Cas2 minibinder: how single and paired replacements changed the modelled interface

Target, CRISPR-associated endoribonuclease Cas2 (possibly one domain of it): MRVIVFFDLPVITPENRHNYSVFRKYLIKSGFIMQQKSVYSKLVLNLTNRDSIVKSIEKNKPPEGLVEVLTVTEKQYAKMEIIIGESKTEYLNTDERLVVL
Starting minibinder, 84 residues: SRRRVRLIRRLFLLAIRLADDPSADPDEVRREIRRTARELAELGGGEFSFGERLDEDGRVTRVLIVVSDDPELIRRAVERFERQ

Predicted starting complex, target first:
Amino acid sequence: MRVIVFFDLPVITPENRHNYSVFRKYLIKSGFIMQQKSVYSKLVLNLTNRDSIVKSIEKNKPPEGLVEVLTVTEKQYAKMEIIIGESKTEYLNTDERLVVL
Amino acid sequence: SRRRVRLIRRLFLLAIRLADDPSADPDEVRREIRRTARELAELGGGEFSFGERLDEDGRVTRVLIVVSDDPELIRRAVERFERQ
């Protein structure tokens, strides 16, 4: 199964941009892969693993903005391709131009 | 931008329903996908494309939803999806 994190964080003030950077780094260090700007996913093995990651996200979410979480099966994930926005301007994975979900 | 993220999450949920929920009315789900994708495209000043692959029984096996202000990104996504 996969955990998908969707977030909308303010980036107006220097503190906002700092909190954005901290949360992004937290997701990457936790084993999330950027699918596209503000959409990250992680493979989890079981419901205990999923619950642990959700609790960790709640503890690490920024003070402002929206963070939403969705859990999907690998079968569901393999069936869908959802691509939002420009890949060349938003992704840190330099060779990926498309998001496969 | 709360609306953008909610529209994106809604597209994921609708795609799952179309591909994996036998109790859902697929034509209703398709209409909701197009409406949601159009709203997201308008929010970003772009366009969308929506594609499906079906098996011999007419069940949805794959779903593509692409929303972008880059027409070349949309075209390449559709091309790759059709080749698979």

Cas2 is best known for working with Cas1 when CRISPR systems store new spacers. The site on the target combines a greasy strand surface (I4, F6, L70, V72, I82, I84) with charged and polar residues around it (D8, Q36, E68, Q76, K79, E81, E86). The binder's first helix lay across the greasy part, while its second strand, residues 62 to 67, paired with target strand residues 79 to 85 through backbone hydrogen bonds. All structures and binding effects here were computed, and none has been tested in the lab.

The first candidate carried two replacements, F12S and V67Y. In the starting design, F12 on helix 1 packed against target I4, F6, M80 and I82, while V67 on strand 2 made backbone hydrogen bonds with I83 and G85 and touched I84. Predicted affinity fell sharply, and the starting design stayed the best. The model gave no trustworthy placement for either new residue. A small polar serine would probably fill the greasy pocket poorly, but the pair can't be split.

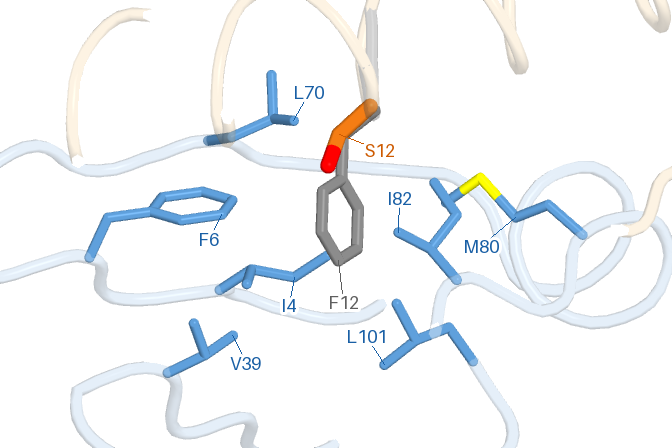
F12S laid onto the earlier design's pose, with the old side chain gray, the new one orange and target residues including I4, F6, M80 and I82 blue. Each close-up shows one of several predicted models, with close polar atoms joined by dashes; a bond that most other predictions lack is treated as absent in the text.

Next came D70E with A77W. D70, in a loop, had no steady contact with the target, and A77 on helix 3 only grazed I83. The predicted effect was close to nil, so neither was kept. W77 did pack against I83 and E70 brushed S87, but binder R80 lost its salt bridge with target E81. The gain and the loss may have offset each other.

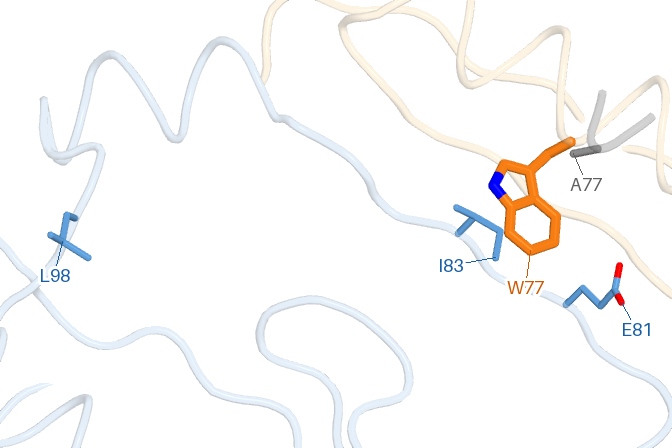
A77W, drawn with target residues E81, I83 and L98.

The next candidate combined R9M and A77E. R9 on helix 1 packed against target F6 and E68; A77 had its slight touch on I83. The calculation strongly disfavored the pair, and the best design so far was unchanged. Neither new side chain was placed with confidence. R9M removes a positive charge near acidic E68, and A77E puts a charge near greasy I83; either could be the cause.

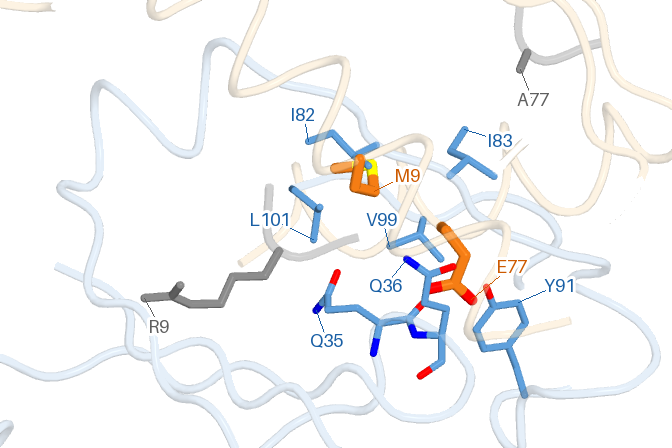
R9M and A77E laid onto the earlier design's pose, with target residues including Q35, Q36, I82 and I83.

R6F and D70Y followed. R6 on helix 1 lightly touched target L66 and E68, and D70 still had no steady partner. The model saw no real difference, and the starting design remained the reference. Neither F6 nor Y70 settled against the target, though binder L73 now packed on G85. Positions with so little contact plausibly have little to lose.

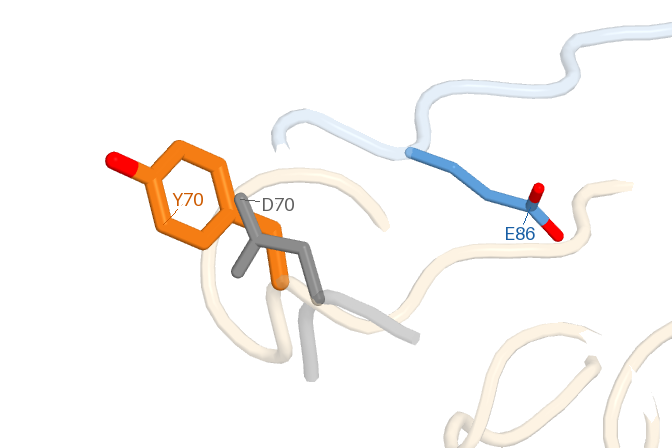
D70Y, drawn with target residue E86.

Then V5I was paired with F12W. V5 on helix 1 packed against target F6, F7 and D8, and F12 sat on I4, F6, M80 and I82. Predicted affinity held level, and the pair was not carried forward. I5 kept all of V5's contacts, and W12 kept those of F12 while adding Y77. Both replacements stayed greasy, which probably explains why the site tolerated them.

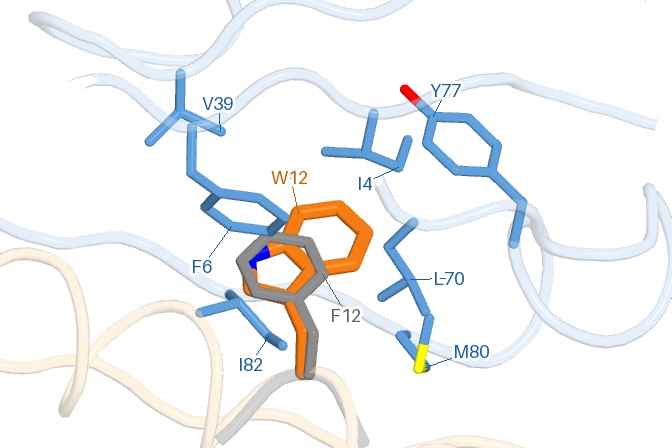
F12W, drawn with target residues including I4, F6, Y77, M80 and I82.

I8E and I16L were tried together. On helix 1, I8 packed against target F6 and I84, and I16 against V72, Q76 and M80. This candidate was much less likely to bind, by the model, so the starting design stood. Neither replacement had a reliable placement. I8E is the likelier culprit, since it sets a negative charge against greasy residues while I16L is a mild swap, but the two weren't separated.

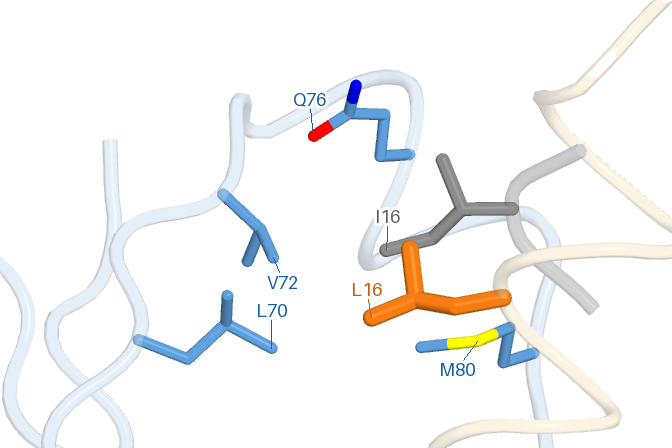
I16L, drawn with target residues L70, V72, Q76 and M80.

R62K came alone. R62, on strand 2, formed a salt bridge with target E81. Predicted affinity rose, and K62 was carried forward. The new lysine packed against K79 and no longer bridged to E81. On paper that looks like a loss, so the contacts don't explain the gain.

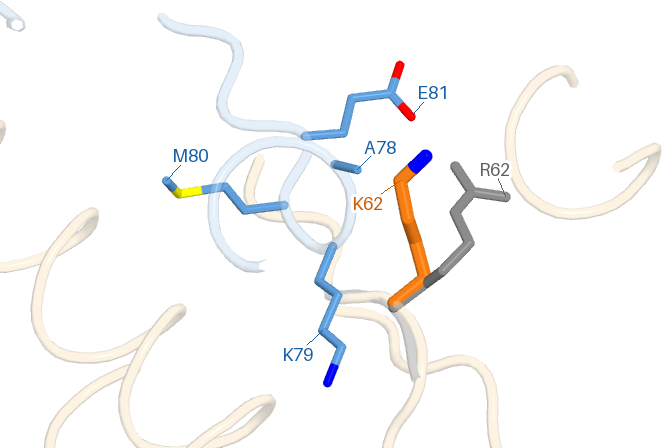
R62K, drawn with target residues A78, K79, M80 and E81.

D20S was also a single replacement. D20, on helix 1, hydrogen-bonded to target Q76 and made a salt bridge with K79. The modelled interaction stayed about as strong, and D20 was retained. S20 only skimmed Q76 and K79. Losing a charged pair at no visible cost suggests that this contact contributed little in that design.

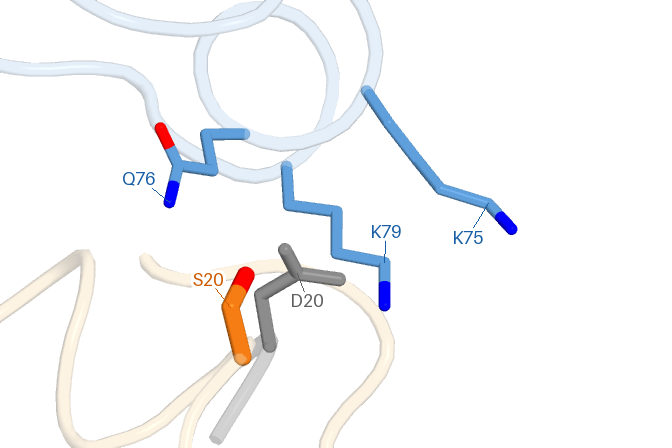
D20S, drawn with target residues K75, Q76 and K79.

V5I returned, this time with F12Y. V5 packed on target F6, F7 and D8, and F12 on I4, F6, M80 and I82. The predicted effect was positive, and both replacements joined K62 in the best design so far. Y12 kept every contact of F12 and added a hydrogen bond to Q36; I5 touched F6, D8 and S38. The tyrosine's hydroxyl, a polar group near a polar glutamine, is a plausible source of the gain, though I5 came with it.

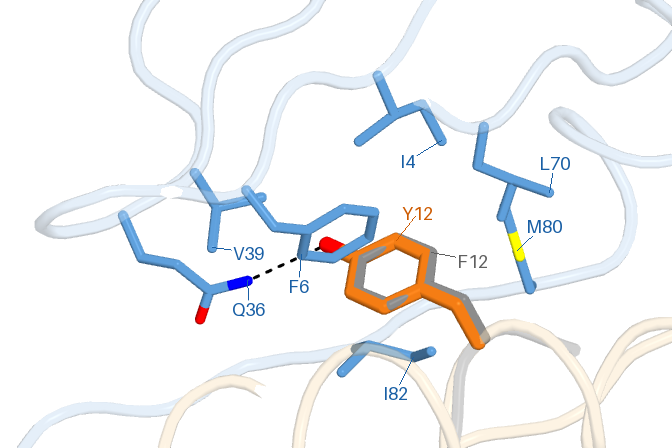
F12Y, drawn with target residues including I4, F6, Q36, M80 and I82.

The next candidate held L40Y and D69E. L40 on helix 2 packed on target I84, and D69, in a loop, packed on E86 and hydrogen-bonded to the backbone of S87. Predicted affinity fell, and neither was kept. Y40 still packed on I84, but E69 merely brushed E86 and K88, even as K62 gained a hydrogen bond to the backbone of A78. The longer acid's lost hydrogen bond may account for the drop, though L40Y could share in it.

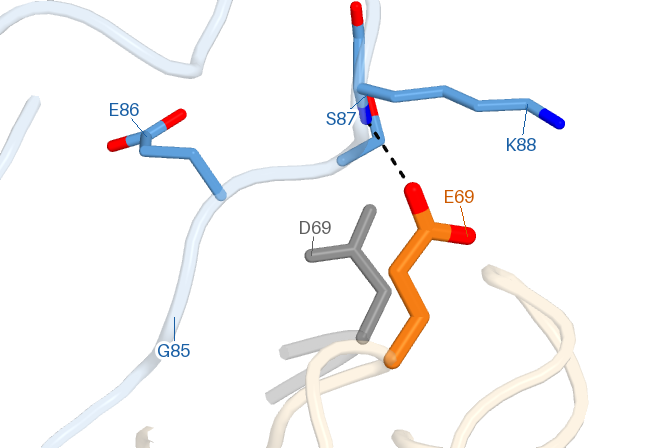
D69E, drawn with target residues G85, E86, S87 and K88.

R2Y and L64F came next. R2, in the loop before helix 1, packed on target D8 and held it with a backbone hydrogen bond; L64 on strand 2 packed on E81. The calculation strongly favored this pair, and both were carried forward. Y2 packed on D8, G65 and L66, while F64 stayed on E81. Elsewhere, R6 gained a salt bridge with E68 and K62 a hydrogen bond to the backbone of A78. The larger aromatic at position 2 probably covers more of the target, but the credit can't be divided.

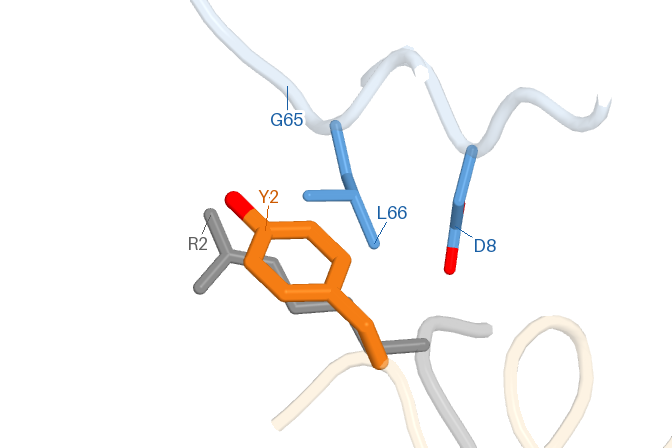
R2Y, drawn with target residues D8, G65 and L66.

I8W was then combined with V66W. I8 packed on target F6 and I84, and V66, on strand 2, packed on I83. Predicted affinity dropped steeply, and the best design so far stayed put. Yet the contacts grew: W8 reached F6, S38, V39 and I84, and W66 packed on I83 and hydrogen-bonded to E81. Y12, however, lost its hydrogen bond to Q36. Two bulky rings may have strained the fit, but the contact list alone doesn't account for so large a fall.

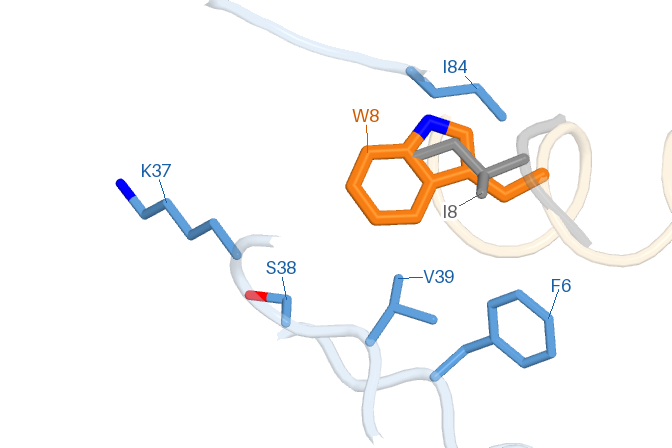
I8W, drawn with target residues F6, K37, S38, V39 and I84.

Y12A and D20E followed. Y12 packed on target I4, F6, M80 and I82 and hydrogen-bonded to Q36; D20 bonded to Q76 and bridged to K79. The modelled interaction became far weaker, and neither was kept. A12 barely reached L70, M80 and I82, whereas E20 held salt bridges with both K75 and K79. The small alanine, which leaves most of the greasy contact empty, is the likelier cause, though the pair was never split.

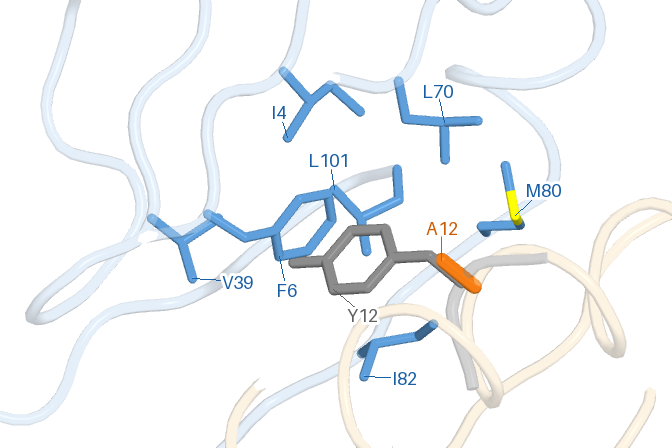
Y12A, drawn with target residues including I4, F6, L70, M80 and I82.

The next candidate took two positions back to their starting residues, I5V and Y12F. I5 packed on target F6, F7 and D8, and Y12 had its greasy contacts plus the bond to Q36. It was much less likely to bind, by the model, and I5 and Y12 stayed. V5 and F12 kept the same packing, and R9 gained a salt bridge with E68, but the hydrogen bond to Q36 was gone. That missing polar contact is the clearest visible loss.

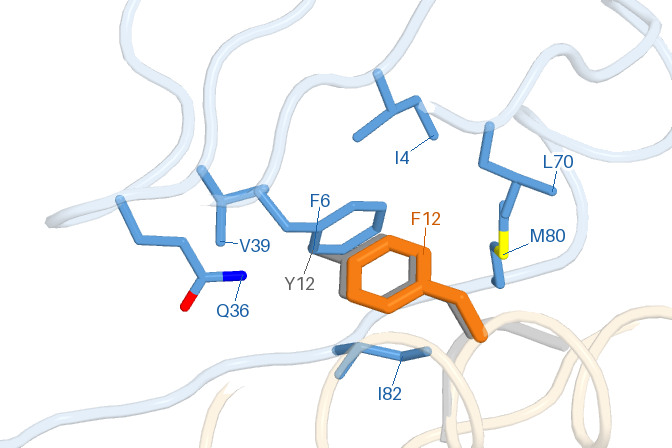
Y12F, in the candidate that also carried I5V, drawn with target residues including I4, F6, Q36, M80 and I82.

L13Q and V63A were tested together. L13 on helix 1 packed on target L70, and V63 on strand 2 made backbone hydrogen bonds with K79 and E81. The predicted effect was negligible, and the original residues were kept. Q13 still packed on L70, A63 kept both backbone bonds, and R9 gained a salt bridge with E68. Backbone pairing doesn't depend directly on the side chain, which fits the tolerance at 63.

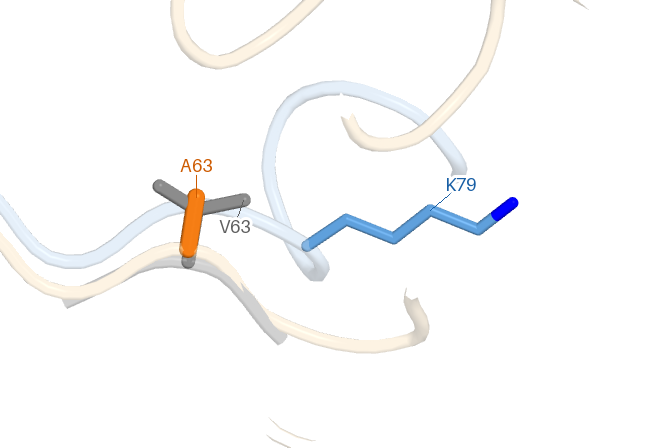
V63A, drawn with target residue K79.

I8K and I65N came as a pair. I8 packed on target F6 and I84; I65, on strand 2, made backbone hydrogen bonds with E81 and I83 and packed on I82. The calculation strongly disfavored the candidate, and nothing changed in the best design so far. The model couldn't place either residue reliably. Both replacements put polar groups where greasy ones had been, a likely but unseparated cause.

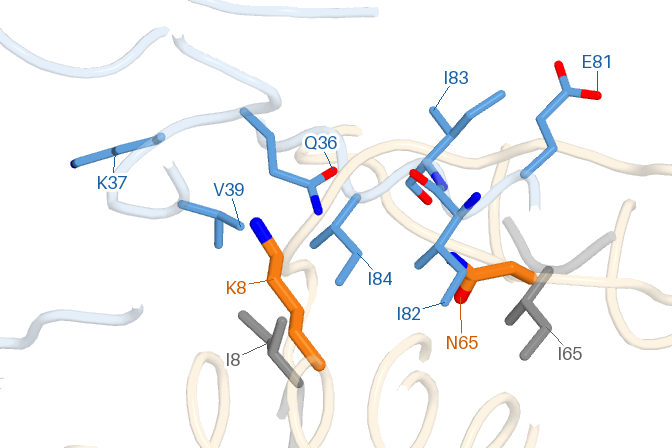
I65N and I8K laid onto the earlier design's pose, with target residues including V39, E81, I82, I83 and I84.

Y12F was then tried alone. Y12 packed on target I4, F6, M80 and I82 and hydrogen-bonded to Q36. Predicted affinity fell, less severely than when I5V came along, and Y12 was retained. F12 kept all the packing and lost only the bond to Q36, while V67 gained a contact with I84. Here the hydroxyl was isolated, and its loss is the natural explanation.

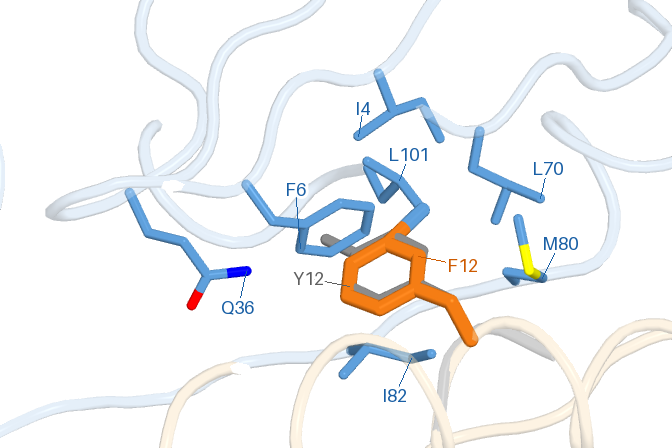
Y12F alone, drawn with target residues including I4, F6, Q36, M80 and I82.

The last candidate paired K62R with V67Y. K62 packed on target K79 and hydrogen-bonded to the backbone of A78; V67 made backbone hydrogen bonds with I83 and G85. Predicted affinity plunged, and both replacements were dropped. R62 regained the salt bridge with E81, and Y67 kept its backbone bonds while packing on I84 and E86, but L40 lost its contact with I84. The bulky tyrosine may have crowded L40 out, although K62R could also have contributed.

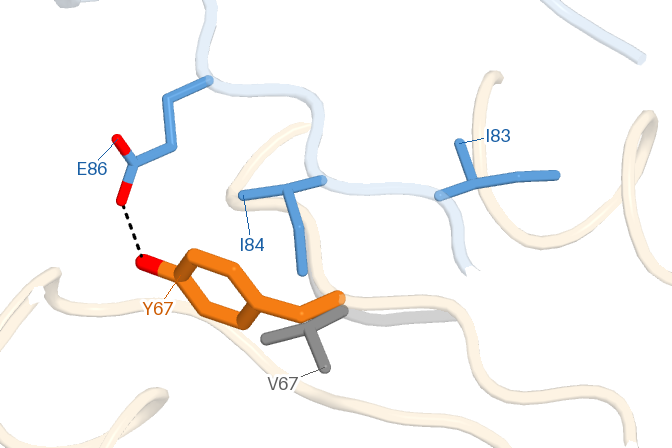
V67Y, drawn with target residues I83, I84 and E86.

The best design overall therefore carried R2Y, V5I, F12Y, R62K and L64F, and its predicted affinity was far above that of the starting design.

Best design after all trials: SYRRIRLIRRLYLLAIRLADDPSADPDEVRREIRRTARELAELGGGEFSFGERLDEDGRVTKVFIVVSDDPELIRRAVERFERQ

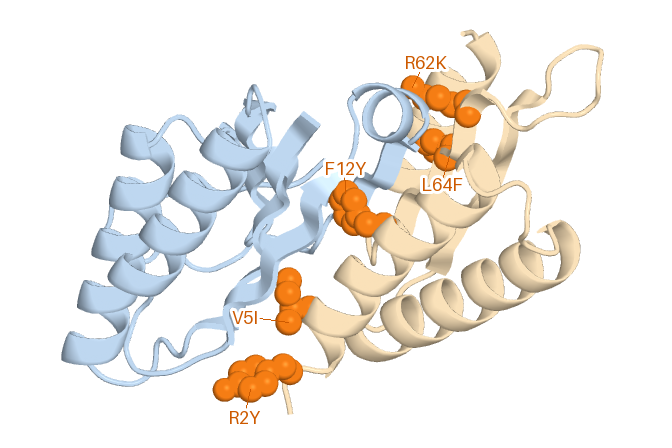
The whole final complex, with the target pale blue, the binder pale orange and the side chains that differ from the start shown as orange spheres.

What do the predictions favor against this target? First, a greasy helix face over F6, I4, M80, I82 and I84. Position 12 is the best supported: it favors a large aromatic, and tyrosine beat phenylalanine when tested alone, apparently through Q36. Serine and alanine there appeared only in candidates that fell sharply. Position 8 seems to want isoleucine, since glutamate, lysine and tryptophan each coincided with a large drop, always beside a second replacement. Isoleucine at 5 looks at least as good as valine, but was never tested alone.

Second, an edge strand whose backbone pairs with K79, E81, I83 and G85. Position 63 tolerated alanine. Position 67 is better left as valine, as tyrosine featured in two steep falls, and asparagine at 65 and tryptophan at 66 are doubtful for the same kind of paired evidence. Lysine at 62 was favored over arginine on its own, for reasons the contacts don't show.

Third, well-matched edges. Tyrosine at 2 and phenylalanine at 64 were strongly favored as a pair. Arginine at 6 and 9 lies near acidic E68, and losing R9 coincided with a sharp fall, though R6F cost nothing early on. Aspartate at 69, bonded to S87, seems preferable to glutamate. Positions 13, 20 and 70 each accepted a change with little predicted effect, so they offer more freedom. Above all, avoid charges or small side chains against the greasy centre, and don't assume that more contacts mean tighter predicted binding.